# A nanobody interface with an anti-sigma factor antagonist

The starting design was a 117-residue nanobody (VHH), modelled against a largely helical face of an anti-sigma factor antagonist from Bacillota. All structures and binding outcomes described here were computed, not measured.

Target sequence: MGFRKEIIEREGKPPIINLYGELDIYATQDFKNDSIELLKSSQDDLYLDFTNLDYIDSTGLGALISILKESQEIGKNIYLIEVNDRIRKLFKITQLEDMFKFIGEIDE

Starting design: EVQLVESGGGLVQTGGSLRLSCTASGSISRFVYMGWYRQVPGTQYELVAGIVSDGTTLYEDSVKGRFTISRDNAKNTLYLQMNSLKPEDTGMYYCAGLGAFEDPLSWGQGTQVTVSS

Residues are numbered sequentially along each chain, not by an antibody scheme. Target residues are labelled as such, and all others belong to the binder.

In CDR1, V32 rested on target S58 and T59, and Y33 on target I65, T94 and L96. CDR2 lay along the helix carrying target G62, I65, S66 and K69, with D54 forming a salt bridge to target K32. In CDR3, L98, G99 and A100 gathered around target S58, E102 paired with target R86, and L105 met target T94. Framework residues Y37, Y45 and L47 covered the stretch from target T94 to M99.

Each candidate was made from, and compared with, the best design up to that point, called the reference.

## CDR3 and CDR2 on the helical face

Predicted binding deteriorated sharply after L to P at position 98 and A to L at position 100. L98 had packed against target S58 and L90, whereas proline reached only the serine. The backbone hydrogen bonds from positions 99 and 100 to target S58 disappeared, and L100 found no lasting partner. Proline's rigidity or leucine's bulk may have displaced the loop.

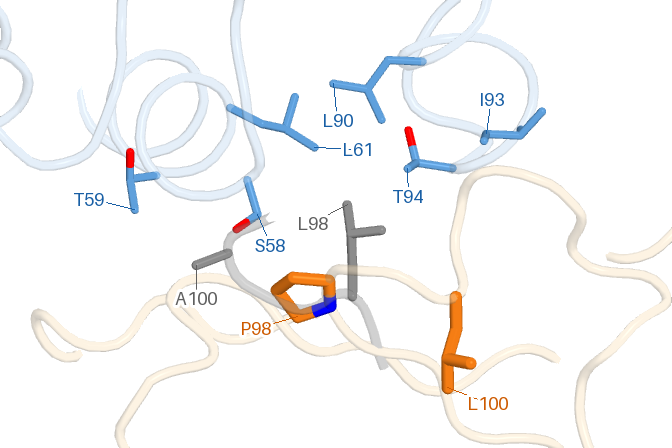
L to P at position 98 and A to L at position 100, with old side chains in gray, new ones in orange and target residues, including S58, T59 and L90, in blue. In every panel, a dashed line is a polar contact in that particular model; the discussion ignores those that don't recur across predictions.

Introducing P to A at position 104 raised the predicted affinity. The proline had made no consistent contact, and alanine only grazed target I93. So light a touch explained little, but removing the proline ring may have let the CDR3 backbone settle more comfortably. This candidate became the reference.

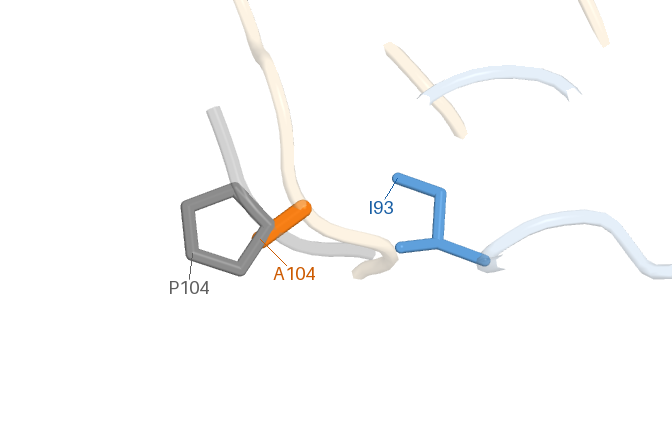
P to A at position 104, beside target I93.

The model output for T to Q at position 56 with E to S at position 102 was severely impaired binding. Q56 still lay against target S66 and K69, but lacked threonine's hydrogen bond to target S66 and its packing on target I65. L58 also lost target L68. E102 had no stable contact in this reference, and serine only brushed target S58 and L90. Threonine's short, hydroxyl-bearing side chain may have fitted the helix better, though neither mutation was tested alone.

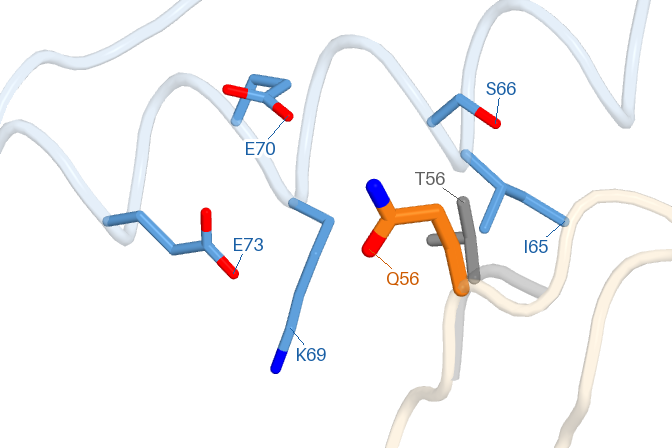
T to Q at position 56, near target I65, S66 and K69.

Our model suggested that Y to M at position 59 with G to I at position 99 hindered recognition of the target. Position 59 stayed in marginal contact with target M99, and position 99 kept its backbone hydrogen bond to target S58. The contacts did not explain the loss, although a branched residue can strain a turn that glycine adopts easily.

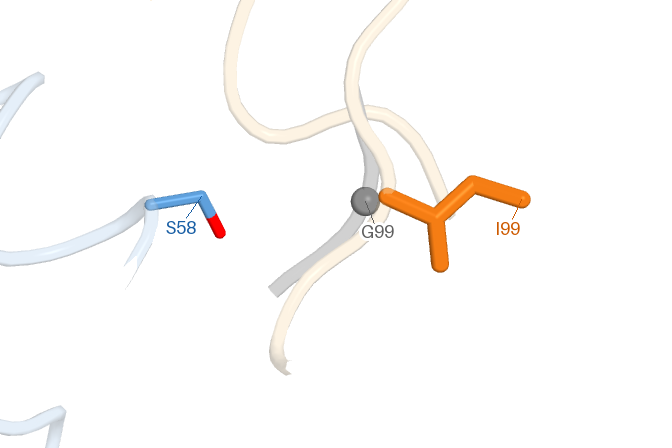
G to I at position 99, beside target S58.

A candidate with L to A at position 98 and D to P at position 103 was predicted to bind far more weakly than the reference. Packing on target S58 dwindled to a light touch with A98, while P103 grazed target L90 and I93, where aspartate had grazed only the latter. In CDR2, T57 lost a backbone hydrogen bond to target K69 and L58 lost target L68, suggesting that the disturbance spread beyond CDR3.

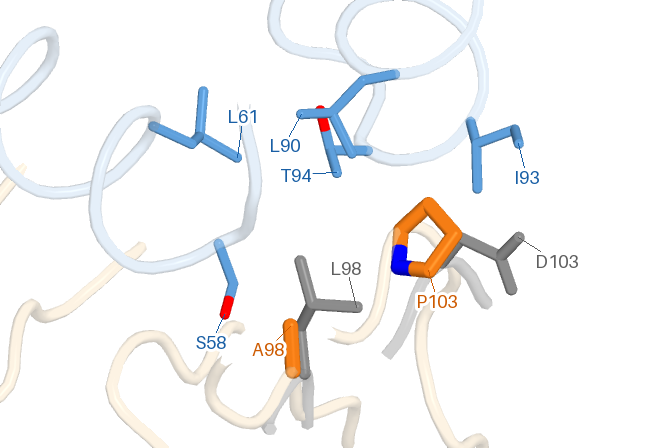
L to A at position 98 and D to P at position 103, with target S58, L90 and I93.

Introduced into the reference, F to Y at position 101 produced no net change in predicted binding. Phenylalanine had scarcely reached target S58, and tyrosine packed against target D57. The new contact brought no evident benefit, and the mutation was not kept.

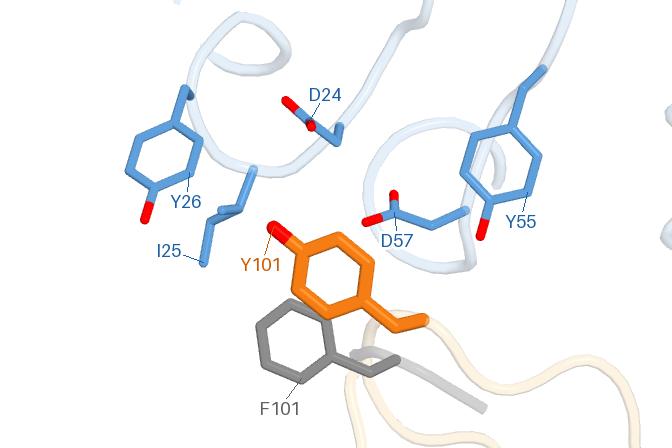
F to Y at position 101, near target I25, Y55 and D57.

## Position 54, CDR1 and neighbouring contacts

Modelled binding deteriorated after D to Q at position 54. Aspartate had formed a salt bridge with target K32 and a hydrogen bond with target S66. Glutamine made neither and merely brushed the lysine. As a single mutation, this pointed to the value of a short, negatively charged side chain between those partners.

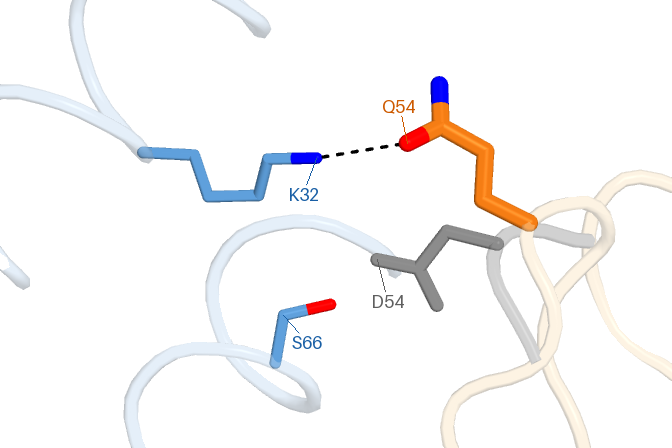
D to Q at position 54, with target K32 and S66.

Introducing Y to G at position 33 and F to M at position 101 greatly lowered the predicted affinity. Y33 had covered target I65 and T94, while F101 had only skimmed target S58. The model could not place this candidate reliably, so its new contacts were unknown. Removing an aromatic ring from a largely nonpolar patch was a plausible cause, but the methionine's share was not separated.

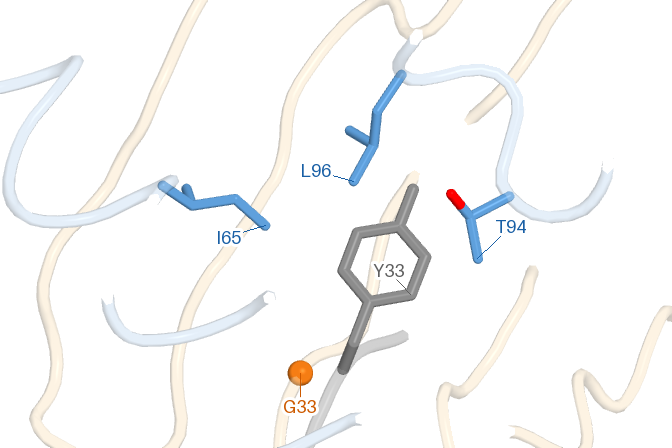
Y to G at position 33, with target I65, T94 and L96.

For V to Y at position 32 with T to W at position 57, the model returned impaired binding. Y32 retained valine's contacts with target S58 and T59 and added target I25. W57 leaned on target K69, where the backbone of T57 had made a hydrogen bond. The extra packing may not have repaid the lost bond or the cost of fitting larger rings.

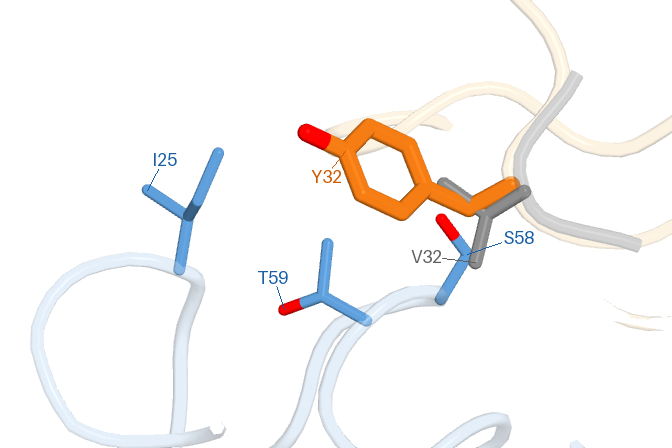
V to Y at position 32, with target I25, S58 and T59.

Our model suggested that Y to W at position 33 with F to E at position 101 enhanced recognition of the target. Tryptophan packed against target I65 and L96, where tyrosine in the reference had met target I65 and T94. Position 101 still only skimmed target S58. The broader indole ring may have covered the aliphatic side chains better, although a contribution from glutamate could not be excluded. Both mutations entered the reference.

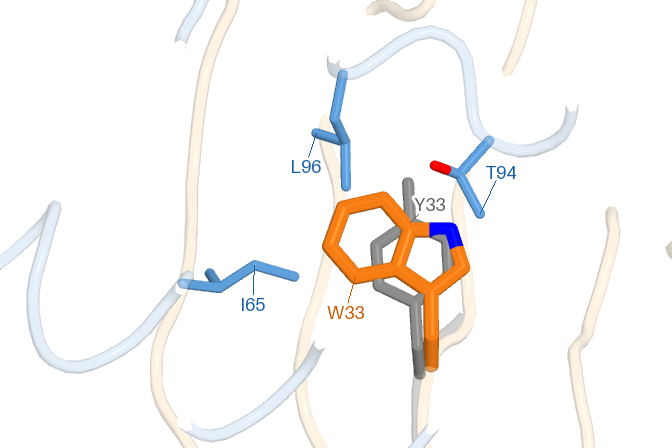
Y to W at position 33, with target I65, T94 and L96.

A candidate carrying T to D at position 56 and L to F at position 98 was predicted to bind much more weakly than the reference. T56 had sat against target I65, S66 and K69, hydrogen bonding to the serine, and L98 against target S58. No dependable arrangement of the new complex emerged. A charge beside target I65 or a rigid ring at position 98 could each have been hard to accommodate.

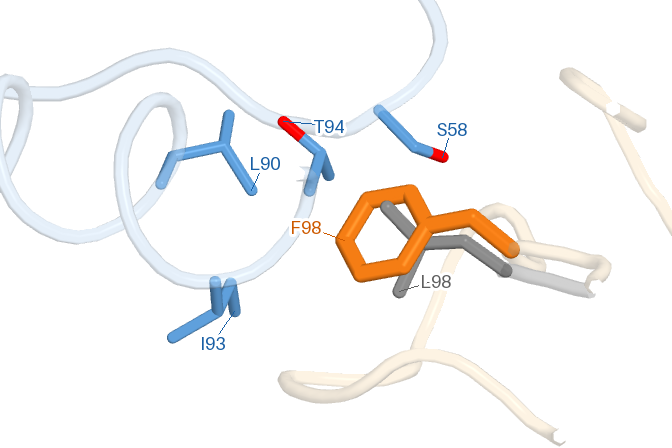
L to F at position 98, with target S58, L90, I93 and T94.

Placed in the reference, D to S at position 54 and D to T at position 103 produced a loss in computed binding. Serine gave up the salt bridge to target K32 and the hydrogen bond to target S66, which it now hardly reached. Position 103 grazed target I93 as before. W33 gained packing on target T94 and L98 on target I93, apparently too little to compensate. The result agreed with the earlier removal of the charge at position 54.

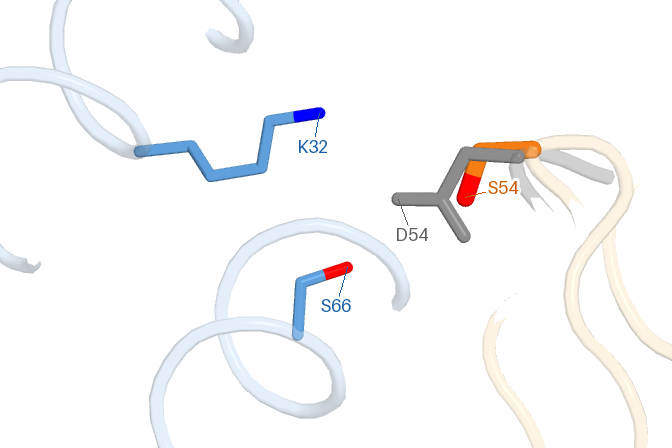
D to S at position 54, with target K32 and S66.

## The flanks of CDR3 and CDR2

Predicted binding remained comparable after L to M at position 105. Leucine had lightly touched target I93 and T94, and the more flexible methionine settled against target I93. Meanwhile, Y45 lost its backbone hydrogen bond to target Q95. The changes may have offset each other, and L105 stayed.

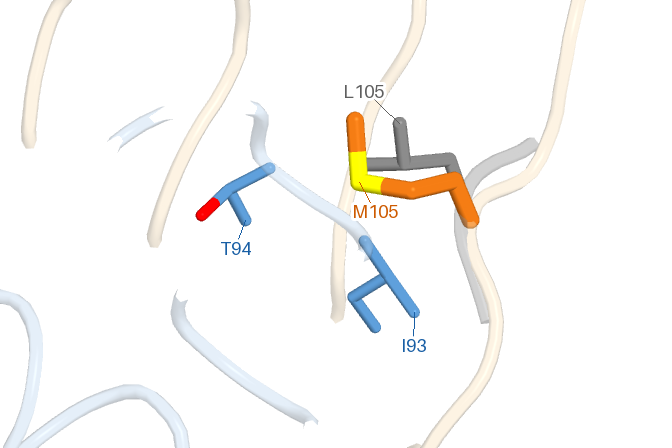
L to M at position 105, with target I93 and T94.

Introducing Y to H at position 59 and A to V at position 100 raised the modelled affinity. Valine preserved alanine's backbone hydrogen bonds to target S58 and added packing against target T59, a natural partner for a small branched side chain. Histidine gave up tyrosine's faint contact with target M99, and D103 gained a salt bridge to target K89. The new contacts suggested a better-seated CDR3, but neither mutation could be credited alone. Both were carried forward.

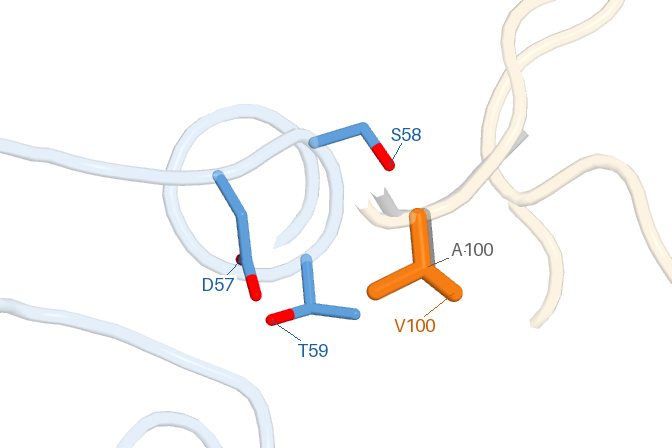
A to V at position 100, with target D57, S58 and T59.

The model output for D to K at position 54 was strongly impaired binding. Lysine hydrogen bonded to target Q29 in place of aspartate's links to target K32 and S66. New packing of L98 on target I93 and V100 on target D57 did not rescue it. Repulsion from target K32 probably explained why charge reversal cost more than the neutral replacements had.

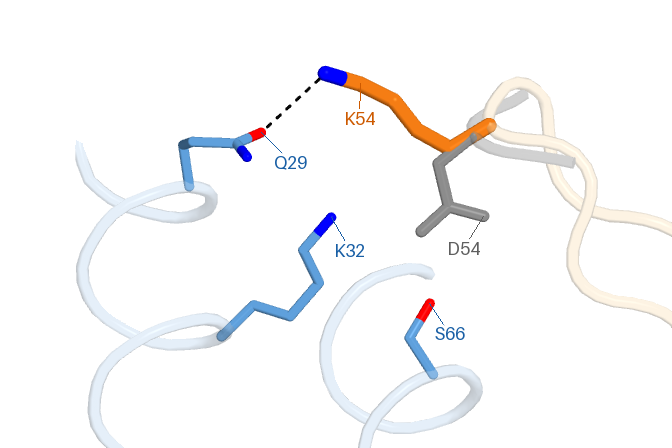
D to K at position 54, with target Q29, K32 and S66.

Our model suggested that L to F at position 58 with D to N at position 103 greatly hindered recognition. Leucine had rested on target I65, whereas phenylalanine lay against target M99. The uncharged N103 lost the salt bridge and only brushed target K89 and I93. Either the shift away from target I65 or the missing ion pair could have contributed.

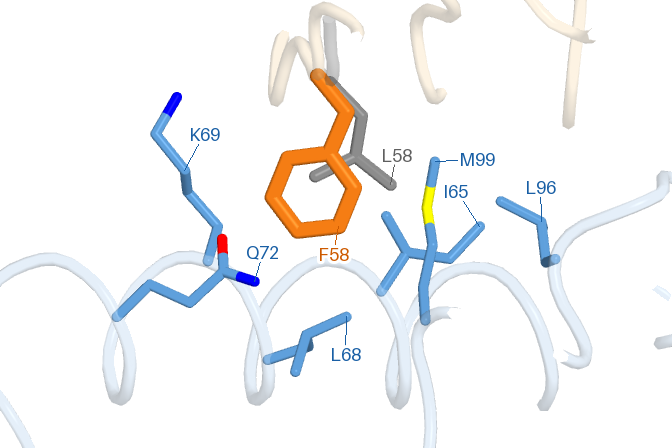
L to F at position 58, near target I65, L68 and M99.

## CDR3 beside target I93 and D57

Evaluated alone, A to P at position 104 gave a binder predicted to bind more weakly than the reference. Restoring the original proline removed the light contact with target I93. V100 also lost its hydrogen bond to the backbone of target S58, and D103 its salt bridge to target K89. This supported the inference that position 104 acted through the shape of the loop, and A104 was retained.

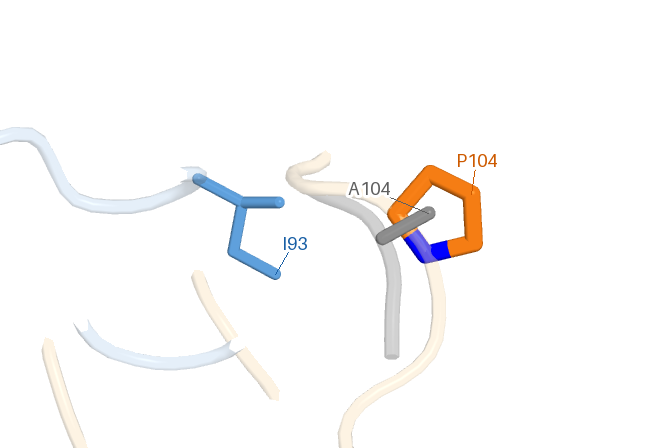
A to P at position 104, beside target I93.

Introduced into the reference, E to Y at position 101 left computed binding essentially unchanged. A glancing contact with target Y55 gave way to equally faint ones with target I25 and D57. The position appeared to accept either an acid or an aromatic ring, and E101 remained.

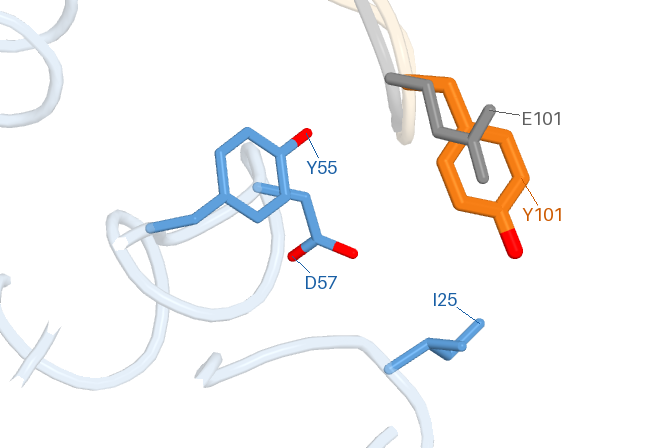
E to Y at position 101, with target I25, Y55 and D57.

Predicted binding stayed comparable after V to R at position 100 and D to I at position 103. Arginine kept the backbone hydrogen bonds to target S58 and the packing on target T59, and its long chain also reached target I25 and D57. Isoleucine forfeited the salt bridge to target K89 and only grazed target I93. A gain at one site may have balanced a loss at the other, and neither mutation was adopted.

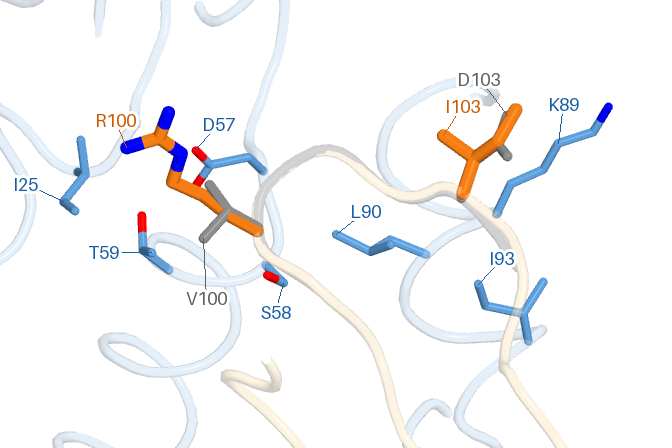
V to R at position 100 and D to I at position 103, near target I25, D57, S58, K89 and I93.

## The interface as a whole

The best design carried Y to W at position 33, Y to H at position 59, A to V at position 100, F to E at position 101 and P to A at position 104. It was predicted to bind far better than the starting design, and its interface was modelled with confidence.

Final design: EVQLVESGGGLVQTGGSLRLSCTASGSISRFVWMGWYRQVPGTQYELVAGIVSDGTTLHEDSVKGRFTISRDNAKNTLYLQMNSLKPEDTGMYYCAGLGVEEDALSWGQGTQVTVSS

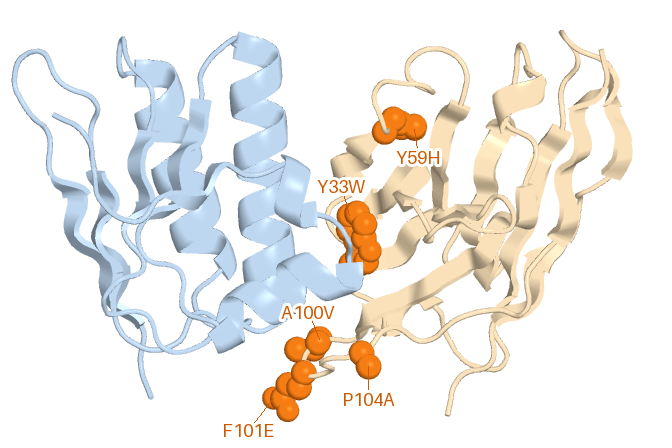
The final complex, with the target in pale blue, the binder in pale orange and side chains that differ from the start as orange spheres.

The predictions favored nonpolar cover for the patch around target I65, T94 and L96, with a large aromatic residue at position 33 and leucine at 58. Beside it, they favored aspartate at 54 for target K32 and S66, and threonine at 56 and 57 along the helix. V32 supplied further packing, as did V52 and Y37, while the backbones of Y45 and L47 bonded to target Q95. Of these supporting residues, only V32 was ever varied.

In CDR3, the predictions favored a backbone held against target S58, with leucine at 98, glycine at 99, a side chain such as valine at 100 that reached target T59, and alanine at 104. Position 101 was permissive, and 105 accepted leucine or methionine. D103 paired with target K89 but could be replaced when arginine occupied position 100.

The clearest things to avoid, each shown by a single mutation, were loss or reversal of the charge at position 54 and proline at 104. Paired mutations argued less directly against stripping the ring from position 33, enlarging 58 or 99, and replacing T56 or L98.